The target was an S26 family signal peptidase from an Actinomycetota bacterium, possibly a single domain of the protein.

Target sequence: MLPRSFKLRRFVVADRSMEPALVGGQAVIATRRGTAEPGQIRIFEHPLRPGFWLIKRVERIPETGRMWVLSDNRSLSTTDSRELGTVPIDGSYRVLCALPTWLVRIDSAPERP

The binding site combined a largely basic stretch, running from a loop into a strand, with a neighbouring hydrophobic patch. The binder was an antibody Fv, numbered here sequentially along each chain.

Starting heavy and light chains: VH: EVKLVESEGGLVQPGSSMKFSCTASGFNILTYYMAWVRQVPGKGLEWVANILAVVNVIDYLDSLKSRFIISRDNAKNILYLQMSSLKSEDTATYYCARENDDLTFDYWGQGTTLTVSS VL: DIVMTQSQKFMSTSVGDRVSVTCKASQNIGRDLAWYQQKPGQSPKALIYSASFRQSGVPDRFTGSGSGTDFTLTINNVQSEDLAYFCQQTYDDKKTFGGGTKLEIK

Folding the sequences together gives this model.
């Protein structure tokens, strides 16, 4: 059985729920592989809304295969495990690194005076 | 406007080497998966190699990894494919492509044709 | 490696018809499947991601369905520019394509 390389995926942060760790407009590079651990930032599909992805921090692993996740920005009311309960680890992505917003928004728009 | 333009193709003999370039504009290749995909006449598409430059992750079709090298020049926004020990089965149109956030190739170059013939 | 099979290499059809192009994966790939269109002399164009979501700017006459191993691209109101369709697994790094299905427009 041949080992597979890890699968990487790019996601763009859309809101403020992970401030100050991540801000809207940043891209993150994430991997599907590896085990979930408390403190990781993970991206998962909303259990009831296909195609809708959420980015949260793992607070704890209350049982095998499931994680309890919270938004970093506690000043906002956002969808996380307080509303969703535990969410599956399978199919989620662990954030490996974040890219600055200026790398994400490179286009032909003029910058300047 | 996102644009990908491959270098000119050619006719080479078996055992030769060839290098294609792909000049990207309208986006930074550093932060996207970039790929080479080829199409053999009368057959489908075959993924050749990809690179995610920002984390320096490179993957190849297993049968090609000993002869093909994907690389880039981030400052010039150019993707490369170095092909060596070319065989007749490498005859194909080669496309440069960008992978979007939904894991599909949303932009492709015009394609460049390599013919390997004795 | 994951093999993607499009069992019909050619399909005859007419403008205005409804056709279904099928794709089968050699293992369960969930919804990690894309569809592409290719017109003669042109590069492929992305149509569908994640089995059923249309790329931006793709008309709603293109509909993707299926999960696991069996996937379908349904094309309503076939037009003269609808020529070749390829599936691709997006499950792993290899990004394997199907062999393609060419519509022969009468």
């Amino acid at each position: 059985m041949l080992p597979r390389s890890f699968k990487l995926r790019r996601f763009v942060v859309a809101d403020r729920s992970m401030e100050p760790a991540l801000v809207g407009g940043q891209a993150v590079i994430a991997t599907r592989r590896g085990t979930a651990e408390p403190g990781q930032i993970r991206i998962f599909e909303h259990p009831l809304r296909p195609g809708f992805w959420l980015i949260k921090r793992v607070e704890r692993i209350p049982e095998t295969g499931r994680m309890w996740v919270l938004s970093d920005n506690r000043s906002l009311s956002t969808t996380d495990s307080r509303e969703l309960g535990t969410v599956p680890i399978d199919g989620s992505y662990r954030v490996l690194c974040a890219l600055p917003t200026w790398l994400v928004r490179i286009d032909s728009a003029p910058e300047r005076p | 406007e996102v644009k990908l333009v491959e270098s000119e193709g050619g006719l080479v003999q078996p055992g030769s080497s060839m290098k294609f370039s792909c000049t990207a504009s309208g986006f930074n290749i550093l932060t996207y998966y970039m790929a080479w995909v080829r199409q053999v006449p009368g057959k489908g598409l075959e993924w050749v190699a990809n690179i995610l430059a920002v984390v320096n992750v490179i993957d190849y079709l297993d049968s090609l990894k000993s002869r093909f090298i994907i690389s880039r020049d981030n400052a010039k926004n150019i993707l490369y494919l170095q092909m060596s020990s070319l065989k007749s089965e490498d005859t194909a149109t080669y496309y440069c492509a960008r992978e979007n956030d939904d894991l599909t190739f949303d932009y492709w170059g015009q394609g460049t044709t390599l013919t390997v013939s004795s | 490696d994951i093999v993607m099979t499009q069992s019909q290499k050619f399909m005859s059809t007419s403008v205005g018809d409804r056709v279904s192009v099928t794709c089968k994966a050699s293992q369960n790939i969930g919804r990690d499947l894309a569809w592409y269109q290719q017109k003669p002399g042109q590069s492929p164009k992305a149509l569908i991601y994640s089995a059923s979501f249309r790329q931006s700017g793709v008309p709603d006459r293109f509909t993707g369905s299926g999960s696991g191993t069996d996937f379908t691209l349904t094309i309503n109101n076939v037009q003269s520019e609808d020529l070749a369709y390829f599936c691709q697994q997006t499950y792993d790094d290899k990004k394997t394509f199907g062999g393609g299905t060419k519509l022969e427009i009468k």

All structures and outcomes were computed rather than measured, with each effect judged by comparing modelled interfaces. Each step mutated the parent, the best design up to that point.

## Step 1: heavy 32, light 32

Introduced together, heavy p.Tyr32Glu and light p.Asp32Leu were a large predicted setback for binding. In the parent, heavy Tyr32 lay against target Arg10 and hydrogen-bonded to it, while light Asp32 formed a salt bridge with target Arg32. The variant could not be docked reliably. Losing either the ring or the acid may have contributed, and the parent was kept.

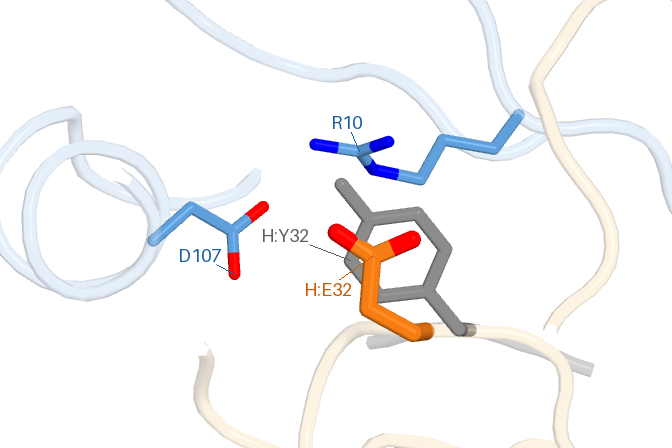
Heavy p.Tyr32Glu near target Arg10 and Asp107, with the old side chain gray, the new one orange and target residues blue. Dashes in these pictures mark polar contacts in a single prediction; the discussion ignores those that don't recur across predictions.

## Step 2: heavy 33, light 93

Heavy p.Tyr33Asn with light p.Asp93Tyr was expected to lower affinity sharply. Heavy Tyr33 had rested on target Leu8, and light Asp93 on target Ser5. No dependable pose emerged, but removing an acid near the target's basic stretch was one plausible cost. Both mutations were dropped.

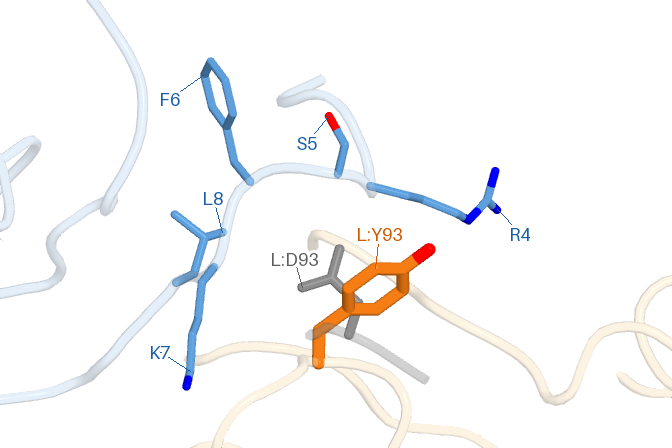
Light p.Asp93Tyr beside target residues Arg4 through Leu8.

## Step 3: heavy 26 and 59, light 91 and 93

With heavy p.Gly26Phe and p.Asp59Glu plus light p.Tyr91Lys and p.Asp93Lys, predicted recognition of the target was poorer. Heavy Phe26 reached target Ser108, and heavy Glu59 stayed peripheral. Light Lys91 kept the backbone hydrogen bond to target Lys7, while light Lys93 moved from target Ser5 to Phe6. Elsewhere, heavy Leu52 left target Leu8 and the light Asp32 salt bridge disappeared. The added lysines may have suited this basic surface badly, and the parent stood.

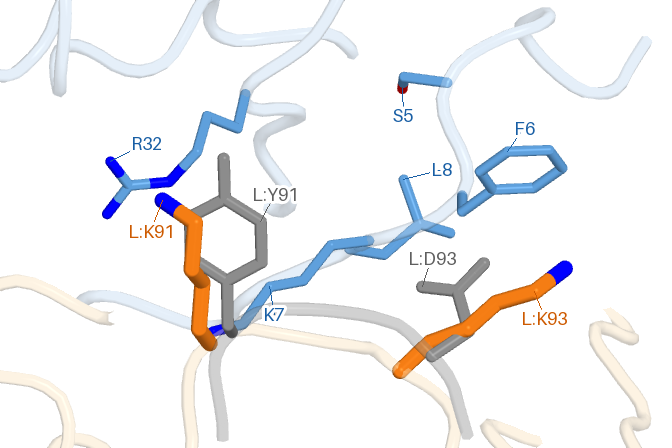
Light p.Asp93Lys and p.Tyr91Lys near target Phe6, Lys7 and Arg32.

## Step 4: heavy 54, light 31

For the heavy p.Val54Asp and light p.Arg31Ala variant, modelled binding persisted about unchanged. Heavy Val54 had nestled against target Ile29 and Leu99, whereas aspartate made no lasting contact. Light 31 made none before or after. The antibody adopted a different pose, so this tie did not show that the hydrophobic patch welcomed an acid. Neither mutation was retained.

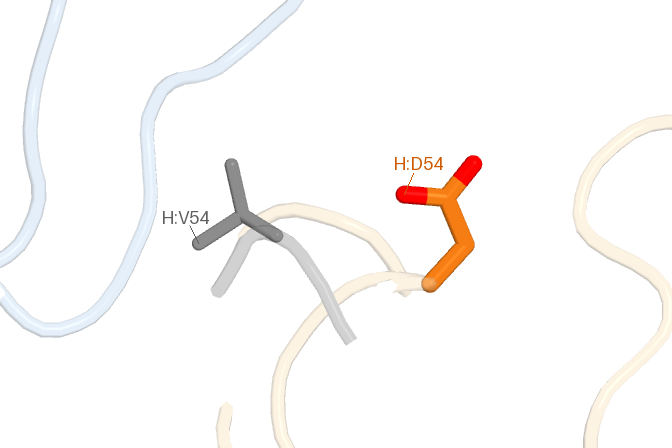
Heavy p.Val54Asp, with the old binder laid onto the new pose and no target residue close enough to draw.

## Step 5: heavy 33, 54 and 101, light 90

Predicted affinity fell steeply for heavy p.Tyr33Met, p.Val54Ile and p.Asp101Trp with light p.Thr90Glu. Heavy Asp101 had paired with target Arg10 and made a backbone hydrogen bond to Arg9, and light Thr90 had bonded similarly to target Lys7. The other mutations altered packing on target Leu8, Ile29 and Leu99. Tryptophan cannot form a salt bridge, making it a suspect, but without a credible pose the cause remained open. The set was discarded.

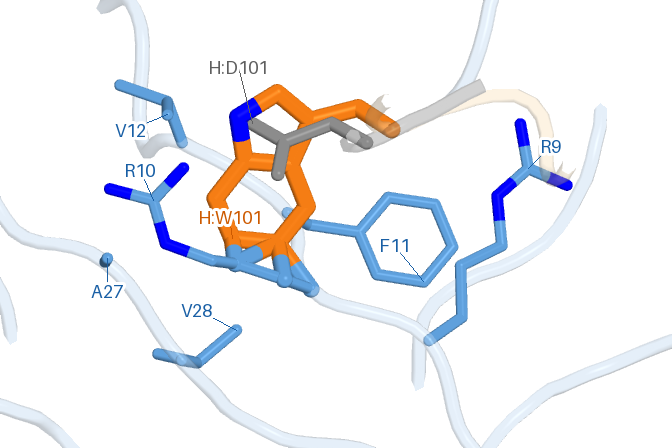
Heavy p.Asp101Trp near target Arg9, Arg10, Phe11 and Val12.

## Step 6: heavy 59, light 27

With heavy p.Asp59Ser and light p.Gln27Tyr, engagement with the target likely faded in the model. Heavy Asp59 had only grazed target Ser5, and light Gln27 had no consistent partner. The variant's placement was uncertain, and those sparse contacts did not explain the decline. The parent remained.

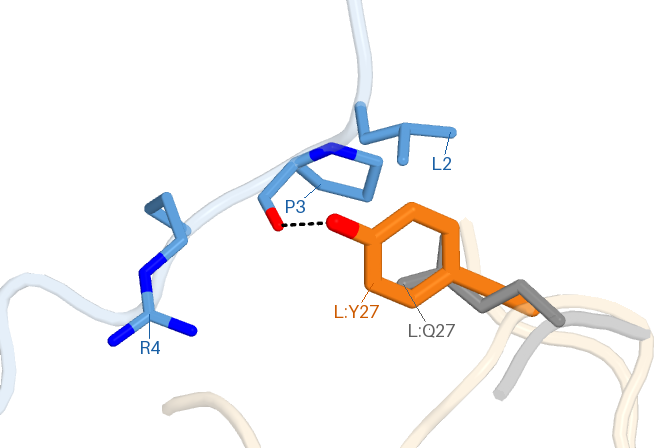
Light p.Gln27Tyr near target Leu2, Pro3 and Arg4.

## Step 7: heavy 101, light 91

Heavy p.Asp101Glu with light p.Tyr91Trp was a roughly neutral change for predicted binding. Glutamate preserved the salt bridge to target Arg10 and the backbone bond to Arg9, suggesting that either acid could serve. Light Trp91 lost the backbone bond to target Lys7 and merely brushed Arg4, Ser5 and Arg32, while heavy Asn28 came off target Ile106. The parent was retained.

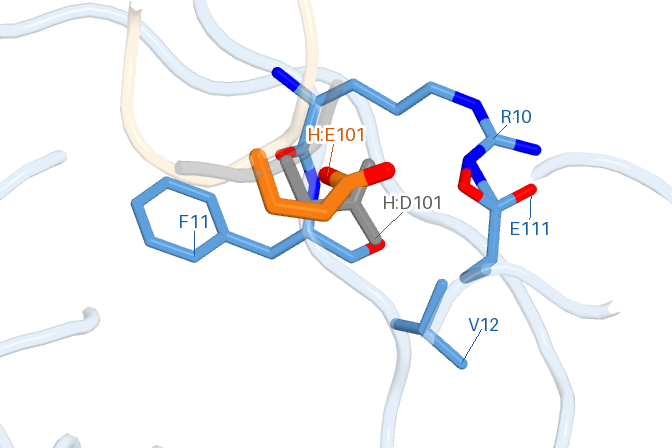
Heavy p.Asp101Glu near target Arg10, Phe11 and Val12.

## Step 8: heavy 57 and 103

Heavy p.Val57Gln and p.Leu103Phe were expected to reduce affinity greatly. Heavy Val57 had packed against target Leu8, and heavy Leu103 against target Arg9. Both mutations thus altered contacts with the same strand, but no trustworthy complex was obtained to show which mattered. Neither went forward.

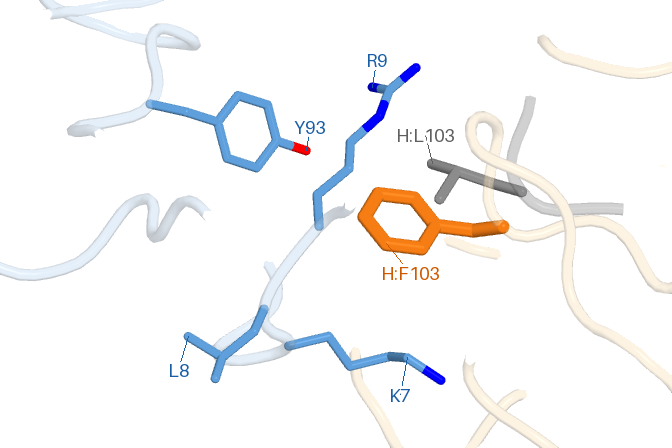
Heavy p.Leu103Phe near target Lys7, Leu8, Arg9 and Tyr93.

## Step 9: heavy 30, 32 and 54, light 27

In the variant with heavy p.Leu30Met, p.Tyr32Gln and p.Val54Leu plus light p.Gln27Tyr, computed recognition was poorer. Heavy Met30 loosened its hold on target Leu103, heavy Gln32 only skimmed target Arg10, and heavy Leu54 kept target Leu99 but lost Ile29. Light 27 still had no stable contact. A new hydrogen bond from heavy Thr31 to target Asp107 apparently could not offset the thinner packing, so the parent stayed.

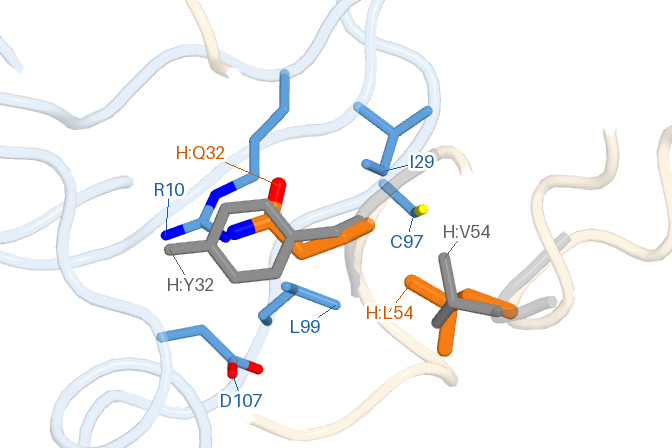
Heavy p.Val54Leu and p.Tyr32Gln with target Arg10, Ile29, Leu99 and Asp107.

## Step 10: heavy 33 and 57

For heavy p.Tyr33Leu with p.Val57Arg, modelled binding improved. Heavy Leu33 gave up the tyrosine's contact with target Leu8. Heavy Arg57 kept the valine's packing on Leu8 and added hydrogen bonds to the backbone of target Arg4 and Phe6. Arginine's long stem and hydrogen-bond donors plausibly suited this spot despite the basic surroundings. Heavy Val55 also reached target Ile29, light Tyr91 made a backbone bond to target Arg32, and light Asp93 settled against target Lys7. This variant became the parent.

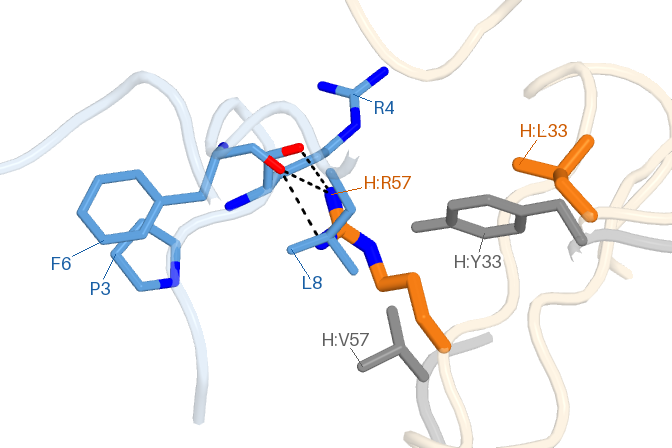
Heavy p.Val57Arg and p.Tyr33Leu near target Arg4, Phe6 and Leu8.

## Step 11: heavy 102, light 95

Predicted affinity went up with heavy p.Asp102Asn and light p.Lys95Tyr. Heavy 102 had only a glancing contact with target Arg9 in either form. Light Lys95 had placed a positive charge near target Lys7, whereas tyrosine hydrogen-bonded to it. Light Asp92 gained a backbone bond to that lysine, although light Asp93 lost its interactions with target Lys7 and Leu8. Relief of repulsion seemed the likeliest explanation, and both mutations entered the parent.

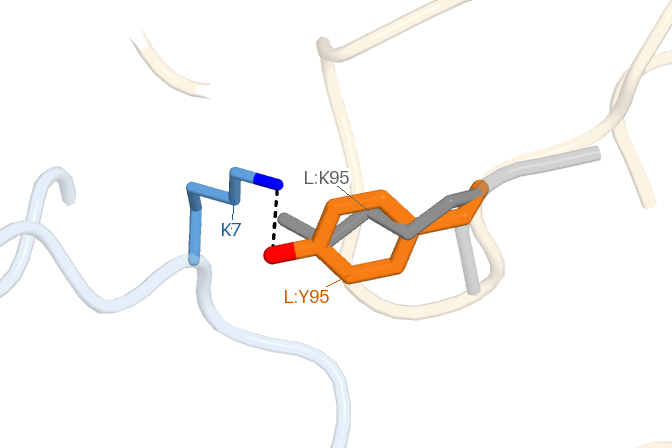
Light p.Lys95Tyr beside target Lys7.

## Step 12: heavy 28 and 103

With heavy p.Asn28Thr and p.Leu103Gly, predicted engagement weakened. Heavy 28 stayed at the fringe, near target Leu103. Heavy Leu103 had lain against target Lys7 and Arg9, but glycine scarcely reached Arg9, and heavy Asp101 lost its packing on target Arg10. Removing the side chain probably left the basic stretch less supported. Both mutations were set aside.

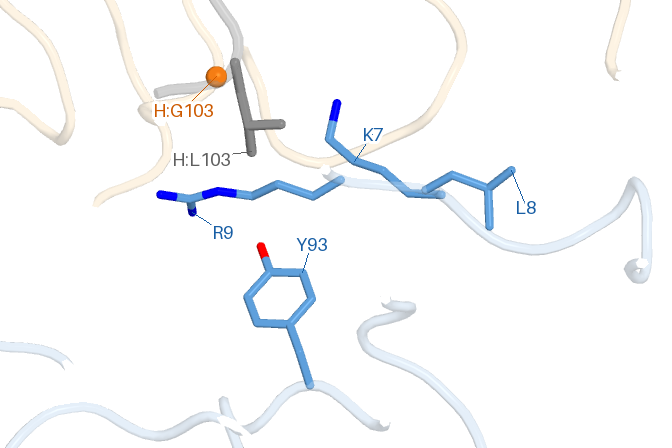
Heavy p.Leu103Gly near target Lys7, Leu8, Arg9 and Tyr93.

## Step 13: heavy 26, 30, 32 and 103

Together, heavy p.Gly26Ser, p.Leu30Asp, p.Tyr32Trp and p.Leu103Phe were a major setback for computed binding. Heavy Ser26 remained marginal, and heavy Asp30 lost the contact with target Leu103. Heavy Trp32 still covered target Arg10 but without the hydrogen bond, and heavy Val54 left target Ile29. Heavy Phe103 kept target Lys7 and Arg9 and added Tyr93. An acid facing the hydrophobic patch was one likely liability, and the parent was unchanged.

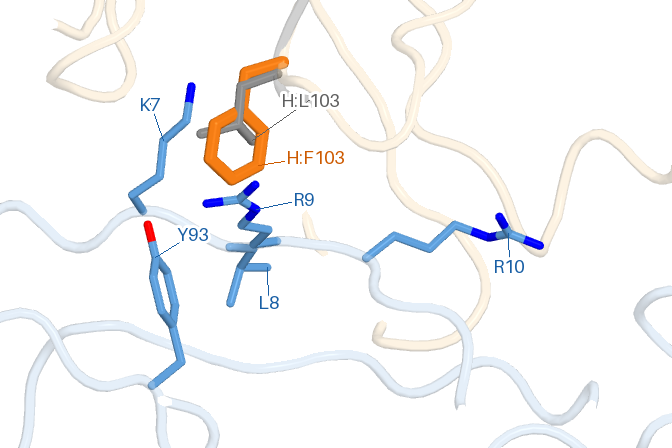
Heavy p.Leu103Phe with target Lys7, Arg9, Arg10 and Tyr93.

## Step 14: heavy 32, light 91

Heavy p.Tyr32Glu with light p.Tyr91Gln was expected to lower affinity. Heavy Glu32 replaced the tyrosine's packing and hydrogen bond with a salt bridge to target Arg10, while light 91 still only brushed target Lys7 and Arg32. The pose shifted, heavy Leu52 left target Leu8, and heavy Val54 and Val55 left target Ile29. The new charge pair apparently did not repay that lost packing, and the parent was kept.

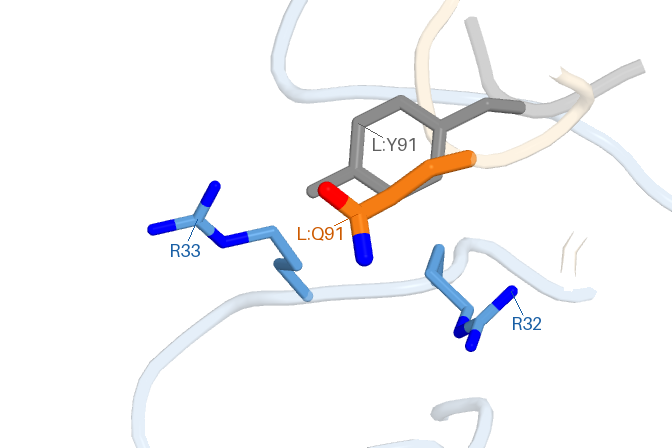
Light p.Tyr91Gln near target Arg32 and Arg33.

## Step 15: heavy 52, 54, 103 and 106

With heavy p.Leu52Phe, p.Val54Tyr, p.Leu103Glu and p.Asp106Ser, predicted recognition was better. Heavy Phe52 kept target Leu8 and Ile29 and added Arg9 and Arg10. Heavy Tyr54 extended from target Ile29 and Leu99 to Pro100 and Leu103. Heavy Glu103 formed salt bridges with target Lys7 and Arg9, where leucine had only packed, and heavy 106 remained out of contact.

Light Asp93 regained contact with target Lys7 and Leu8, though heavy Tyr32 and Asp101 lost hydrogen bonds and heavy Val55 left target Ile29. Broader packing and complementary charge probably both helped, but their shares could not be separated. All four mutations were kept.

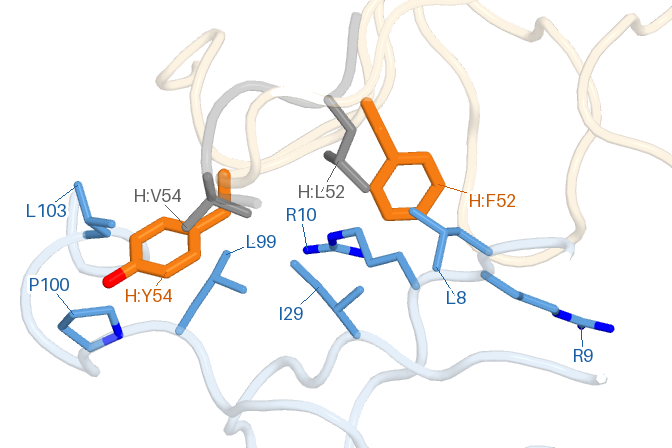
Heavy p.Val54Tyr and p.Leu52Phe with target Leu8, Arg9, Arg10, Ile29, Leu99, Pro100 and Leu103.

The best design overall combined steps 10, 11 and 15. Its predicted binding far exceeded that of the starting antibody, with moderate confidence in the modelled interface.

Final heavy and light chains: VH: EVKLVESEGGLVQPGSSMKFSCTASGFNILTYLMAWVRQVPGKGLEWVANIFAYVNRIDYLDSLKSRFIISRDNAKNILYLQMSSLKSEDTATYYCARENDNETFSYWGQGTTLTVSS VL: DIVMTQSQKFMSTSVGDRVSVTCKASQNIGRDLAWYQQKPGQSPKALIYSASFRQSGVPDRFTGSGSGTDFTLTINNVQSEDLAYFCQQTYDDKYTFGGGTKLEIK

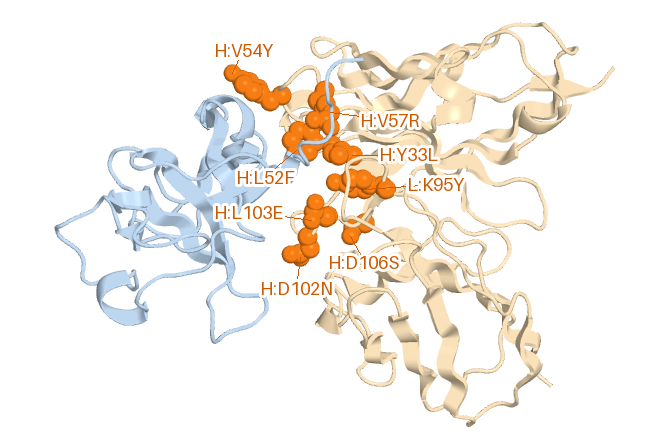
The final complex, with the target pale blue, the binder pale orange and side chains that differ from the start as orange spheres.

Since mutations always came in groups, the lessons are inferences. Opposite the target's basic residues, the predictions favored acids: heavy Glu103 for Lys7 and Arg9, Asp or Glu at heavy 101 for Arg10, and light Asp32 for Arg32. Around target Lys7 they also favored light Tyr95 and Asp93, with backbone bonds from light 90 and 92. Heavy Arg57 suggested that a positive side chain could fit where it reached the target's backbone.

For packing, the predictions favored aromatic rings at heavy 52 and 54 across target Leu8, Ile29 and Leu99, heavy Leu30 and Thr31 against target Leu103, and heavy Tyr32 against target Arg10. They disfavored combinations that put lysines near target Lys7, placed glycine or phenylalanine at heavy 103, replaced heavy Leu30 or Tyr32, or gained a salt bridge at the expense of hydrophobic packing.